Refining a nanobody against a Burkholderia Mor family protein

The target was a Mor transcription activator family protein from the Burkholderia cepacia complex: MNLKEVEYLLPRSALTLIAVVGLPATTQLVTKMAGVVFPIPKRKHRAGEARYEELAECVGVEAADSLCYHFGGEILEIPICKAALRELRDREIRSDFDSITKEFSARHAWSKLAIKYHLTSRQIRRILDEPVKLEKEASQLPLI

The starting binder was a nanobody of 112 residues: EVQLVESGGGLVQAGGSLRLSCVASGIDLEDYTNAWYRQPPGNERDWVATIFSSFTLYADSVKGRFTVSRDNAKNTLYLQMNSLEPEDTATYYCWDFDNKIWGQGTLVTVSS

This is the structural model for those sequences.
């Protein structure tokens, strides 16, 4: 999963996390802990704290330390990046469909994707039939 | 081999300006999250500014005085420092969050 590809769909709170812990750590937080509300331990008390250990297990020690540096003593809510994650999932589904249908029928691909992504075959077909959303705002840019 | 090399540090009077550069090799900075940190003498390393794509964020202590930017064609990260204060005296480091690599640092000394 690469949140950079969908940065235009990210909330400001996710962009702030990227700025202080980097993209890989933010991706782990958003994937594993979306919507979780953390009281962040102060830097000097972080060792042995259950909340610090949860963060460190999720994102590694370096990113957990940075979270404590920037947000120590504050309450942090991990952003729910619903639109961004849905778009990434849908792109992955479209890519997987193209690969499967090189050797198998579309009906086979719908069933396989429904199982993999925990969606109905109807939902899979709807995703595949939808126009691809633009990475940038659709624009009627002057040719000049 | 991935390397980040800072330059542009030096001695400057309070109120002055200085521009730091960080040249990357072995990676393309455009793909990643890059930051400036600084370490005042005898203190821990402090975050200064971050750039990710077109997004920038600054520590409160430097907001309005410092500007981070990136020249992707030169694979170079910049820190423009204006209205410098003695408290800005530190070794400044370039950091890449994705590759987890530090530069060697460049010393900035602001005299009163």
């Amino acid at each position: 999963m690469n949140l950079k590809e969908v940065e235009y769909l990210l909330p400001r709170s996710a962009l702030t996390l990227i700025a202080v812990v980097g993209l890989p750590a933010t991706t782990q937080l958003v994937t594993k802990m979306a919507g979780v509300v953390f009281p962040i331990p102060k830097r000097k008390h972080r060792a042995g704290e259950a909340r610090y250990e949860e963060l460190a297990e999720c994102v590694g020690v370096e990113a957990a330390d940075s979270l404590c540096y920037h947000f120590g003593g504050e309450i942090l809510e991990i952003p729910i990046c619903k639109a961004a994650l849905r778009e990434l999932r849908d792109r992955e589904i479209r890519s997987d469909f193209d690969s499967i249908t090189k050797e198998f029928s579309a009906r086979h691909a719908w069933s396989k994707l429904a199982i993999k992504y925990h969606l109905t075959s109807r939902q899979i077909r709807r995703i595949l039939d939808e126009p691809v959303k633009l990475e940038k705002e659709a624009s009627q840019l002057p040719l000049i | 081999e991935v390397q980040l090399v800072e330059s542009g540090g030096g001695l400057v009077q309070a109120g002055g300006s200085l521009r730091l550069s960080c040249v990357a090799s072995g990676i393309d900075l455009e793909d990643y999250t890059n930051a400036w940190y600084r370490q005042p003498p005898g203190n821990e390393r402090d975050w200064v500014a971050t750039i990710f794509s077109s997004f920038t964020l600054y520590a409160d202590s430097v907001k309005g005085r410092f500007t981070v930017s990136r020249d992707n064609a030169k694979n170079t990260l910049y820190l423009q420092m204006n209205s410098l204060e003695p408290e800005d005296t530190a070794t400044y480091y370039c950091w890449d969050f994705d590759n987890k690599i530090w530069g060697q640092g460049t010393l900035v000394t602001v005299s009163s």

The site was mostly helical. Its nonpolar stretch, including the target's Leu15, Ile18, Ala19, Val20 and Val21, was accompanied by charged Lys4, Glu7 and Glu62. All three of the nanobody's binding loops, the CDRs, touched the site, while its framework met the target's Tyr69 and His70. Numbering here is sequential along each chain, with no antibody scheme applied.

All structures and outcomes below were computed rather than measured. A script chose each substitution and applied it to the baseline, the best design up to that point.

The first variant changed phenylalanine 97 to tryptophan in CDR3, where the original ring lay against the target's Val20, Val21 and Gly22. Compared with the starting design, its predicted binding was judged better, and it became the baseline. Trp97 kept those contacts and reached the target's Glu62, Ala63 and Ser66, while the binder's Trp95 also met Glu62. The larger ring probably helped by bridging two stretches of the target.

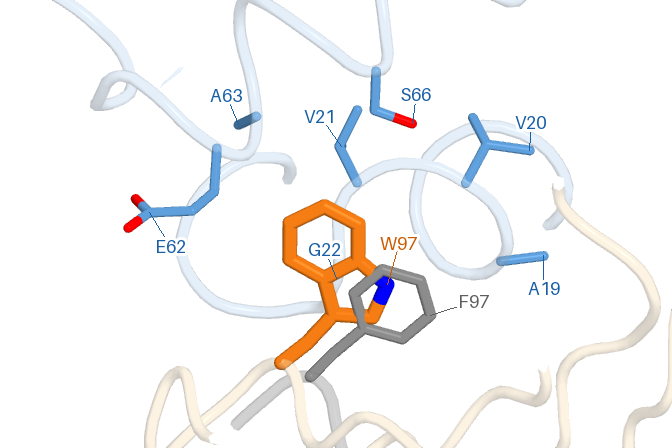
Phenylalanine 97 to tryptophan, with the old side chain in gray, the new one in orange and target residues, including Val20, Val21 and Glu62, in blue. Dashes in these pictures mark polar contacts in a single prediction; the description keeps to bonds found in a majority of the models.

In CDR2, the next substitution was phenylalanine 52 to tryptophan, replacing a ring that touched the target's Glu7 and Ile18. The prediction came out better, and Trp52 was carried forward. It additionally met the target's Leu3, Lys4, Leu10, Leu15 and Leu23, and the binder's Ser54 gained a hydrogen bond to Glu7. The broad indole ring seemed to cover this leucine-rich patch more fully.

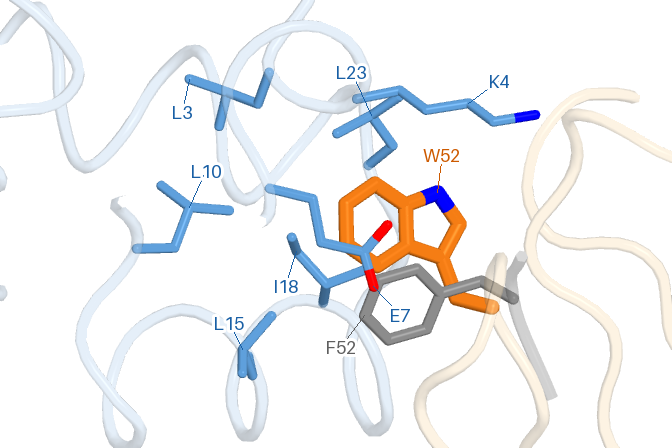
Phenylalanine 52 to tryptophan, among target residues including Leu3, Glu7, Leu10 and Ile18.

Leucine 57 to glutamate put a charge at a CDR2 position that rested on the target's Ala19. This variant showed essentially unchanged predicted binding, so the baseline kept leucine. Glu57 still touched Ala19 and formed a salt bridge with the target's Arg12. That pairing may have just repaid the cost of drawing a charged group partly out of water.

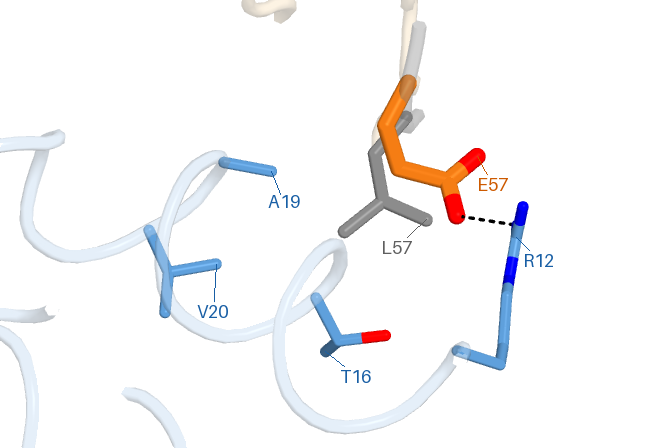
Leucine 57 to glutamate, with the target's Arg12, Thr16, Ala19 and Val20.

Tryptophan 97 to isoleucine exchanged the CDR3 ring spanning the target's Val20 and Glu62 regions for a branched side chain. Predicted affinity was sharply reduced, and Trp97 stayed. Ile97 touched only Val21 and Gly22. The binder's Asp98 gained a hydrogen bond to the target's Leu23 backbone, but Trp52 lost the target's Leu3. Nonpolar character was apparently insufficient here without the ring's reach.

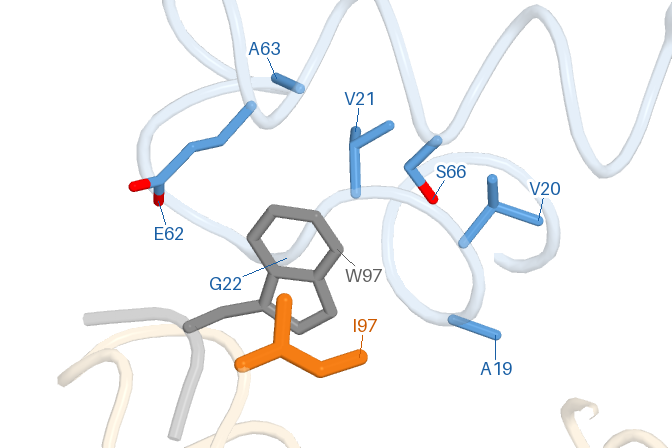
Tryptophan 97 to isoleucine, beside target residues including Val21, Gly22, Glu62 and Ser66.

Also in CDR3, lysine 100 to asparagine replaced a residue that lay against the target's Glu62 and formed a salt bridge with it. The computed change in binding was a large decrease, so lysine was retained. The variant could not be placed reliably on the target, leaving no contacts to interpret. Loss of the charge pair was a plausible cause, since asparagine is shorter and neutral.

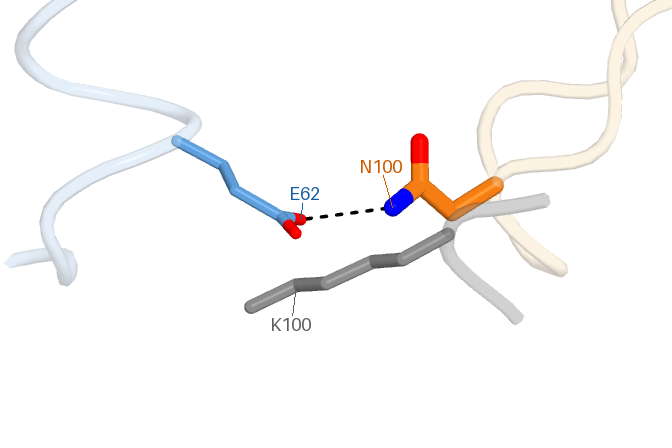
Lysine 100 to asparagine, with the target's Glu62.

Phenylalanine 55 to leucine altered a CDR2 residue in contact with the target's Arg12, Leu15, Thr16 and Ala19. Modelled binding was far down against the baseline, and the variant was set aside. Leu55 reached only Leu15, and the binder's Thr33 lost contact with the target's Ile18. The smaller side chain probably could not cover the helix as the ring had.

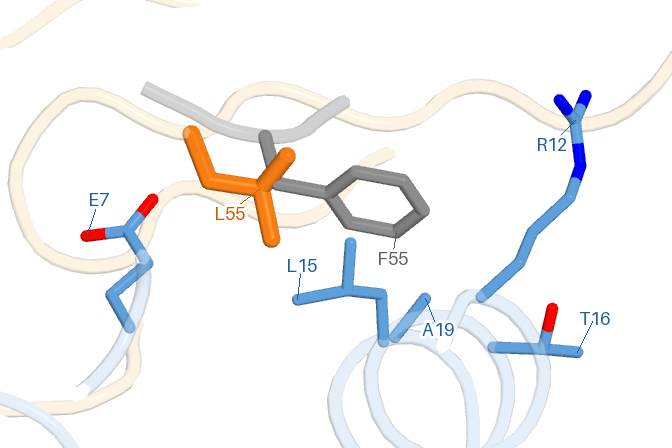
Phenylalanine 55 to leucine, with the target's Arg12, Leu15, Thr16 and Ala19.

Phenylalanine 55 to isoleucine presented a differently branched side chain to the same target residues. Its predicted binding was judged far worse than the baseline's, and Phe55 remained. Ile55 likewise touched only Leu15, while the binder's Thr33 and Lys100 stopped packing against the target's Ile18 and Glu62, respectively. Moving the branch seemed no substitute for a flat aromatic face.

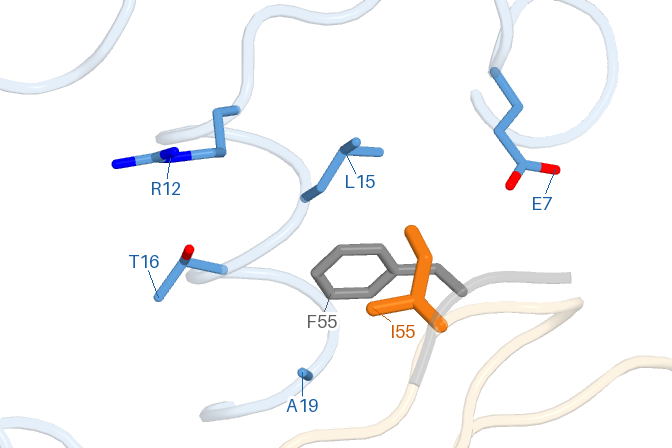
Phenylalanine 55 to isoleucine, with the target's Arg12, Leu15, Thr16 and Ala19.

In CDR1, threonine 33 to serine removed a methyl group from a residue sitting against the target's Ile18 and Gly22. The prediction was far worse, and threonine was kept. Ser33 traded that packing for a hydrogen bond to the Ile18 backbone. In CDR2, Trp52 lost the target's Leu3 and Leu23, and Ser54 lost its bond to the target's Glu7. The methyl may therefore have helped seat the neighbouring loop too.

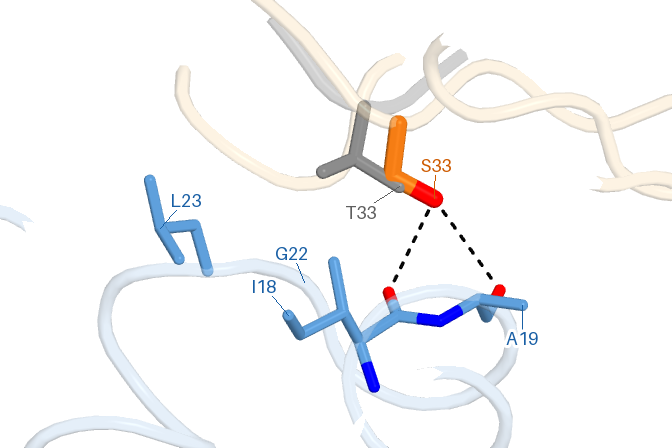
Threonine 33 to serine, with the target's Ile18, Ala19, Gly22 and Leu23.

Threonine 50 to phenylalanine changed a CDR2 residue that touched the target's Ala19 and hydrogen-bonded to its backbone. This variant showed much poorer predicted binding and was dropped. No dependable arrangement of the complex emerged, so the reason was uncertain. Phenylalanine lacks the hydroxyl needed for that bond, and its ring may have been too bulky.

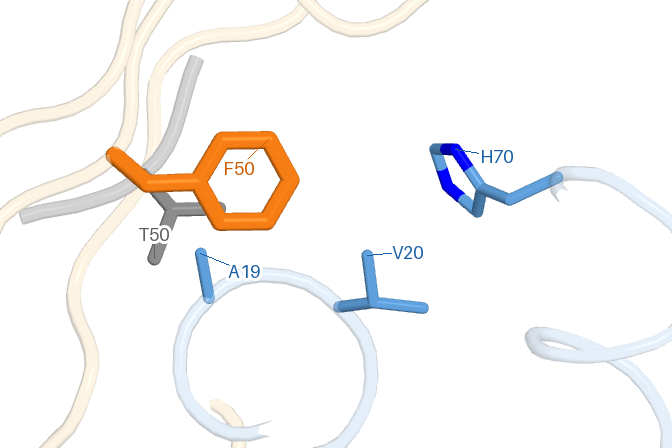
Threonine 50 to phenylalanine, with the target's Ala19, Val20 and His70.

Phenylalanine 55 to tryptophan enlarged the CDR2 ring lying on the target's Arg12, Leu15, Thr16 and Ala19. Expected affinity was reduced, though less than with leucine or isoleucine, and the baseline stood. Trp55 held every contact except Arg12. Together, these variants suggested that the surface preferred an aromatic ring, with phenylalanine the closer fit.

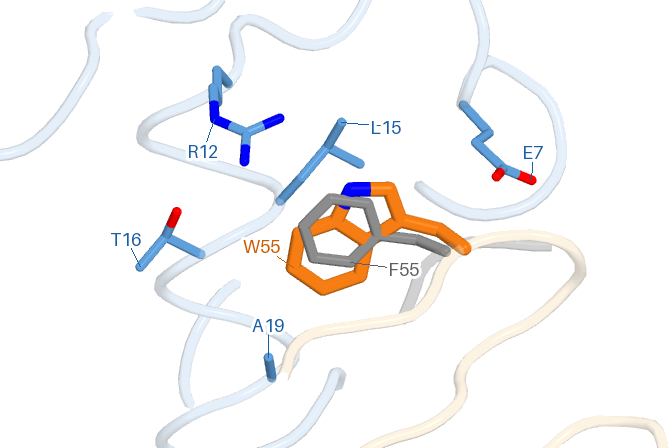
Phenylalanine 55 to tryptophan, with the target's Arg12, Leu15, Thr16 and Ala19.

Leucine 57 to asparagine placed a neutral amide where CDR2 met the target's Ala19. The result was a large decrease in computed binding, and leucine stayed. Asn57 still touched Ala19, but the binder's Phe55 and Lys100 no longer packed against the target's Arg12 and Glu62, respectively. Asparagine perhaps gave up nonpolar surface without the compensating salt bridge that glutamate had made.

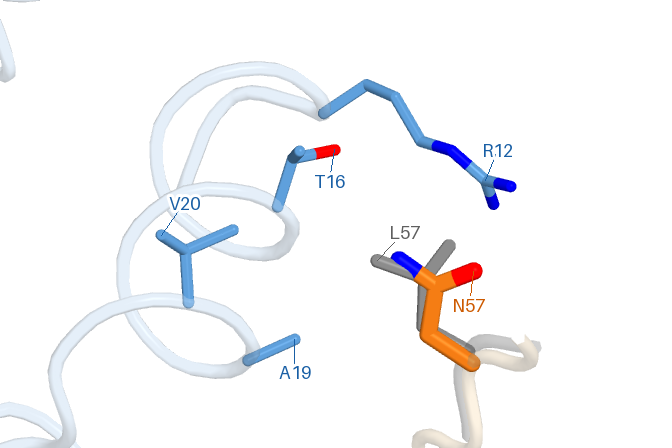
Leucine 57 to asparagine, with the target's Arg12, Thr16, Ala19 and Val20.

Threonine 50 to arginine put a long, charged side chain in place of the small CDR2 residue bonded to the target's Ala19 backbone. Predicted binding fell far below the baseline, which kept threonine. Arg50 touched the target's Ala19 and Val20 and hydrogen-bonded to both backbones. However, the binder's Thr33 shifted its packing from the target's Ile18 and Gly22 to Ala19, gaining a bond to the Ile18 backbone, and Trp52 lost the target's Leu3. As with phenylalanine, bulk may have been the problem, here outweighing the added bonds.

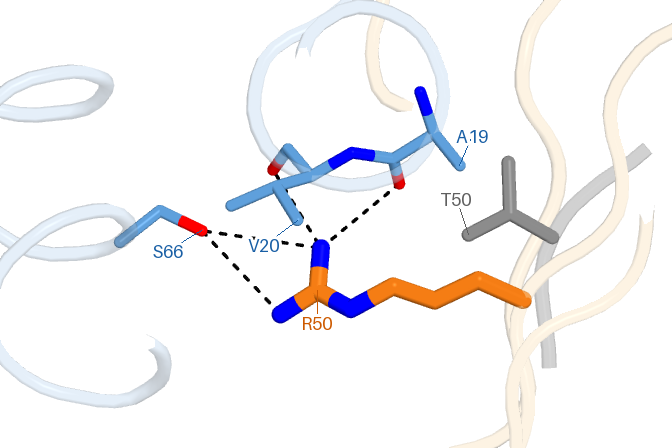
Threonine 50 to arginine, with the target's Ala19, Val20 and Ser66.

Serine 54 to valine made a CDR2 position nonpolar where it had hydrogen-bonded to the target's Glu7. Modelled binding was judged far worse, and serine was retained. Val54, Phe55 and Leu57 picked up contacts near the target's C terminus, with Ala138, Leu141 and Leu143, respectively. Meanwhile, the binder's Thr33, Trp52 and Phe55 lost the target's Ile18, Leu3 and Arg12. The new contacts apparently could not offset the missing hydroxyl and the looser fit at the main site.

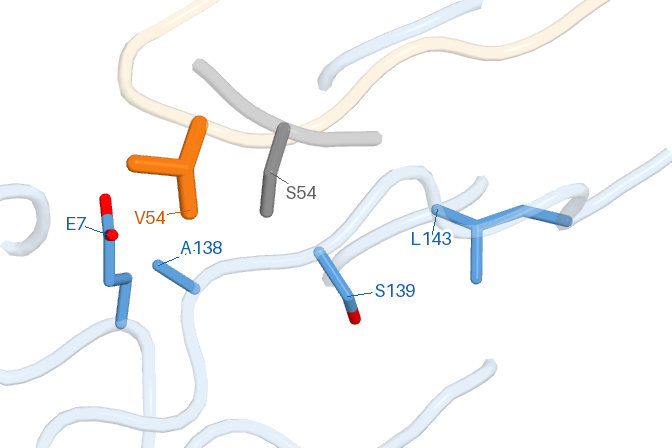
Serine 54 to valine, with the target's Glu7, Ala138, Ser139 and Leu143.

Next door, serine 53 to asparagine lengthened another CDR2 residue hydrogen-bonded to the target's Glu7. The prediction was better, and this variant became the baseline. Asn53 preserved that bond, added one to the target's Lys4 backbone and nestled against both residues. The binder's Ser54 backbone also bonded to Glu7. The amide probably extended the polar network without sacrificing what serine had supplied.

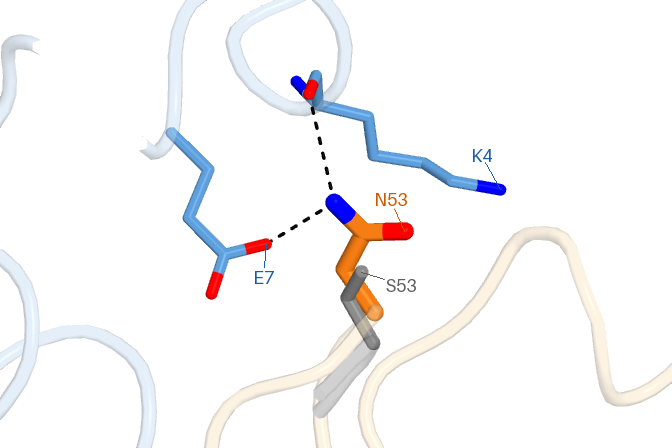
Serine 53 to asparagine, with the target's Lys4 and Glu7.

Leucine 57 to asparagine was then tried on this baseline, in which the CDR2 leucine touched the target's Thr16 and Ala19. The variant showed much poorer predicted binding and was not kept. The nanobody shifted on the target, Asn57 only grazed Ala19, and the binder's Phe55 lost that residue altogether. Seen in both backgrounds, the result suggested that a short, neutral polar group was ill suited here.

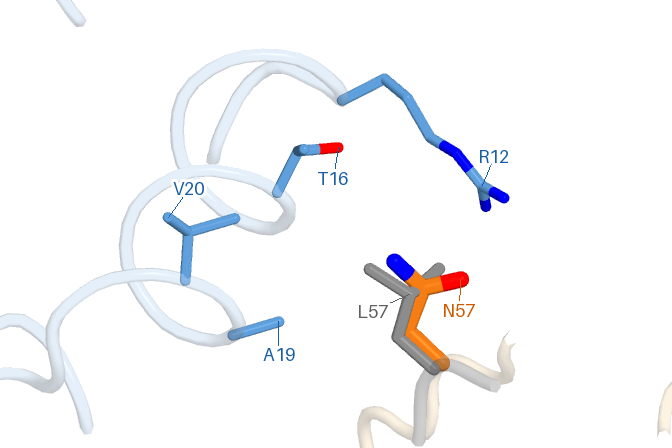
Leucine 57 to asparagine in the Asn53 design, with the target's Arg12, Thr16, Ala19 and Val20.

The best design overall combined phenylalanine 97 to tryptophan, phenylalanine 52 to tryptophan and serine 53 to asparagine. It was predicted to bind far better than the start, with a confidently modelled interface.

Its sequence was: EVQLVESGGGLVQAGGSLRLSCVASGIDLEDYTNAWYRQPPGNERDWVATIWNSFTLYADSVKGRFTVSRDNAKNTLYLQMNSLEPEDTATYYCWDWDNKIWGQGTLVTVSS

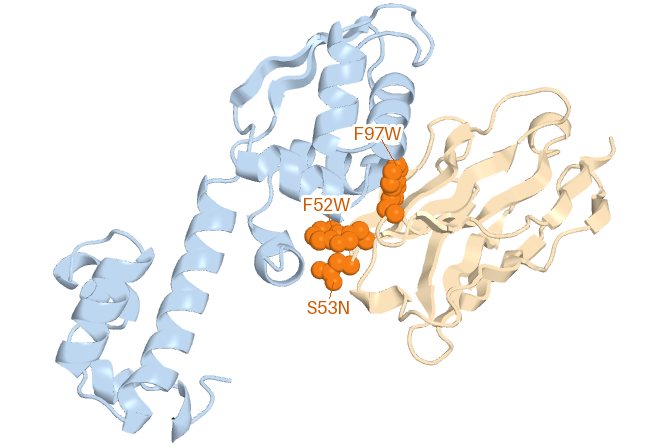
The whole final complex, with the target in pale blue, the binder in pale orange and the side chains that differ from the start as orange spheres.

For this target, the predictions favored broad aromatic side chains on the nonpolar surfaces: the binder's Trp52 on the leucine-rich patch, Trp97 between the target's Val20 and Glu62 regions, and Phe55 along the Leu15 helix. They also favored polar partners for the target's acidic residues, with Asn53 and Ser54 bonding to Glu7 and Lys100 pairing with Glu62. Compact threonines suited binder positions 33 and 50, while position 57 accepted leucine or a glutamate able to reach the target's Arg12.

The predictions argued against aliphatic replacements for the rings at 55 and 97, a larger ring at 55, bulk at 50 and asparagine at 57. They equally discouraged removing the methyl at 33, the hydroxyl at 54 or the charge at 100. New contacts tended to help only when the existing ones survived.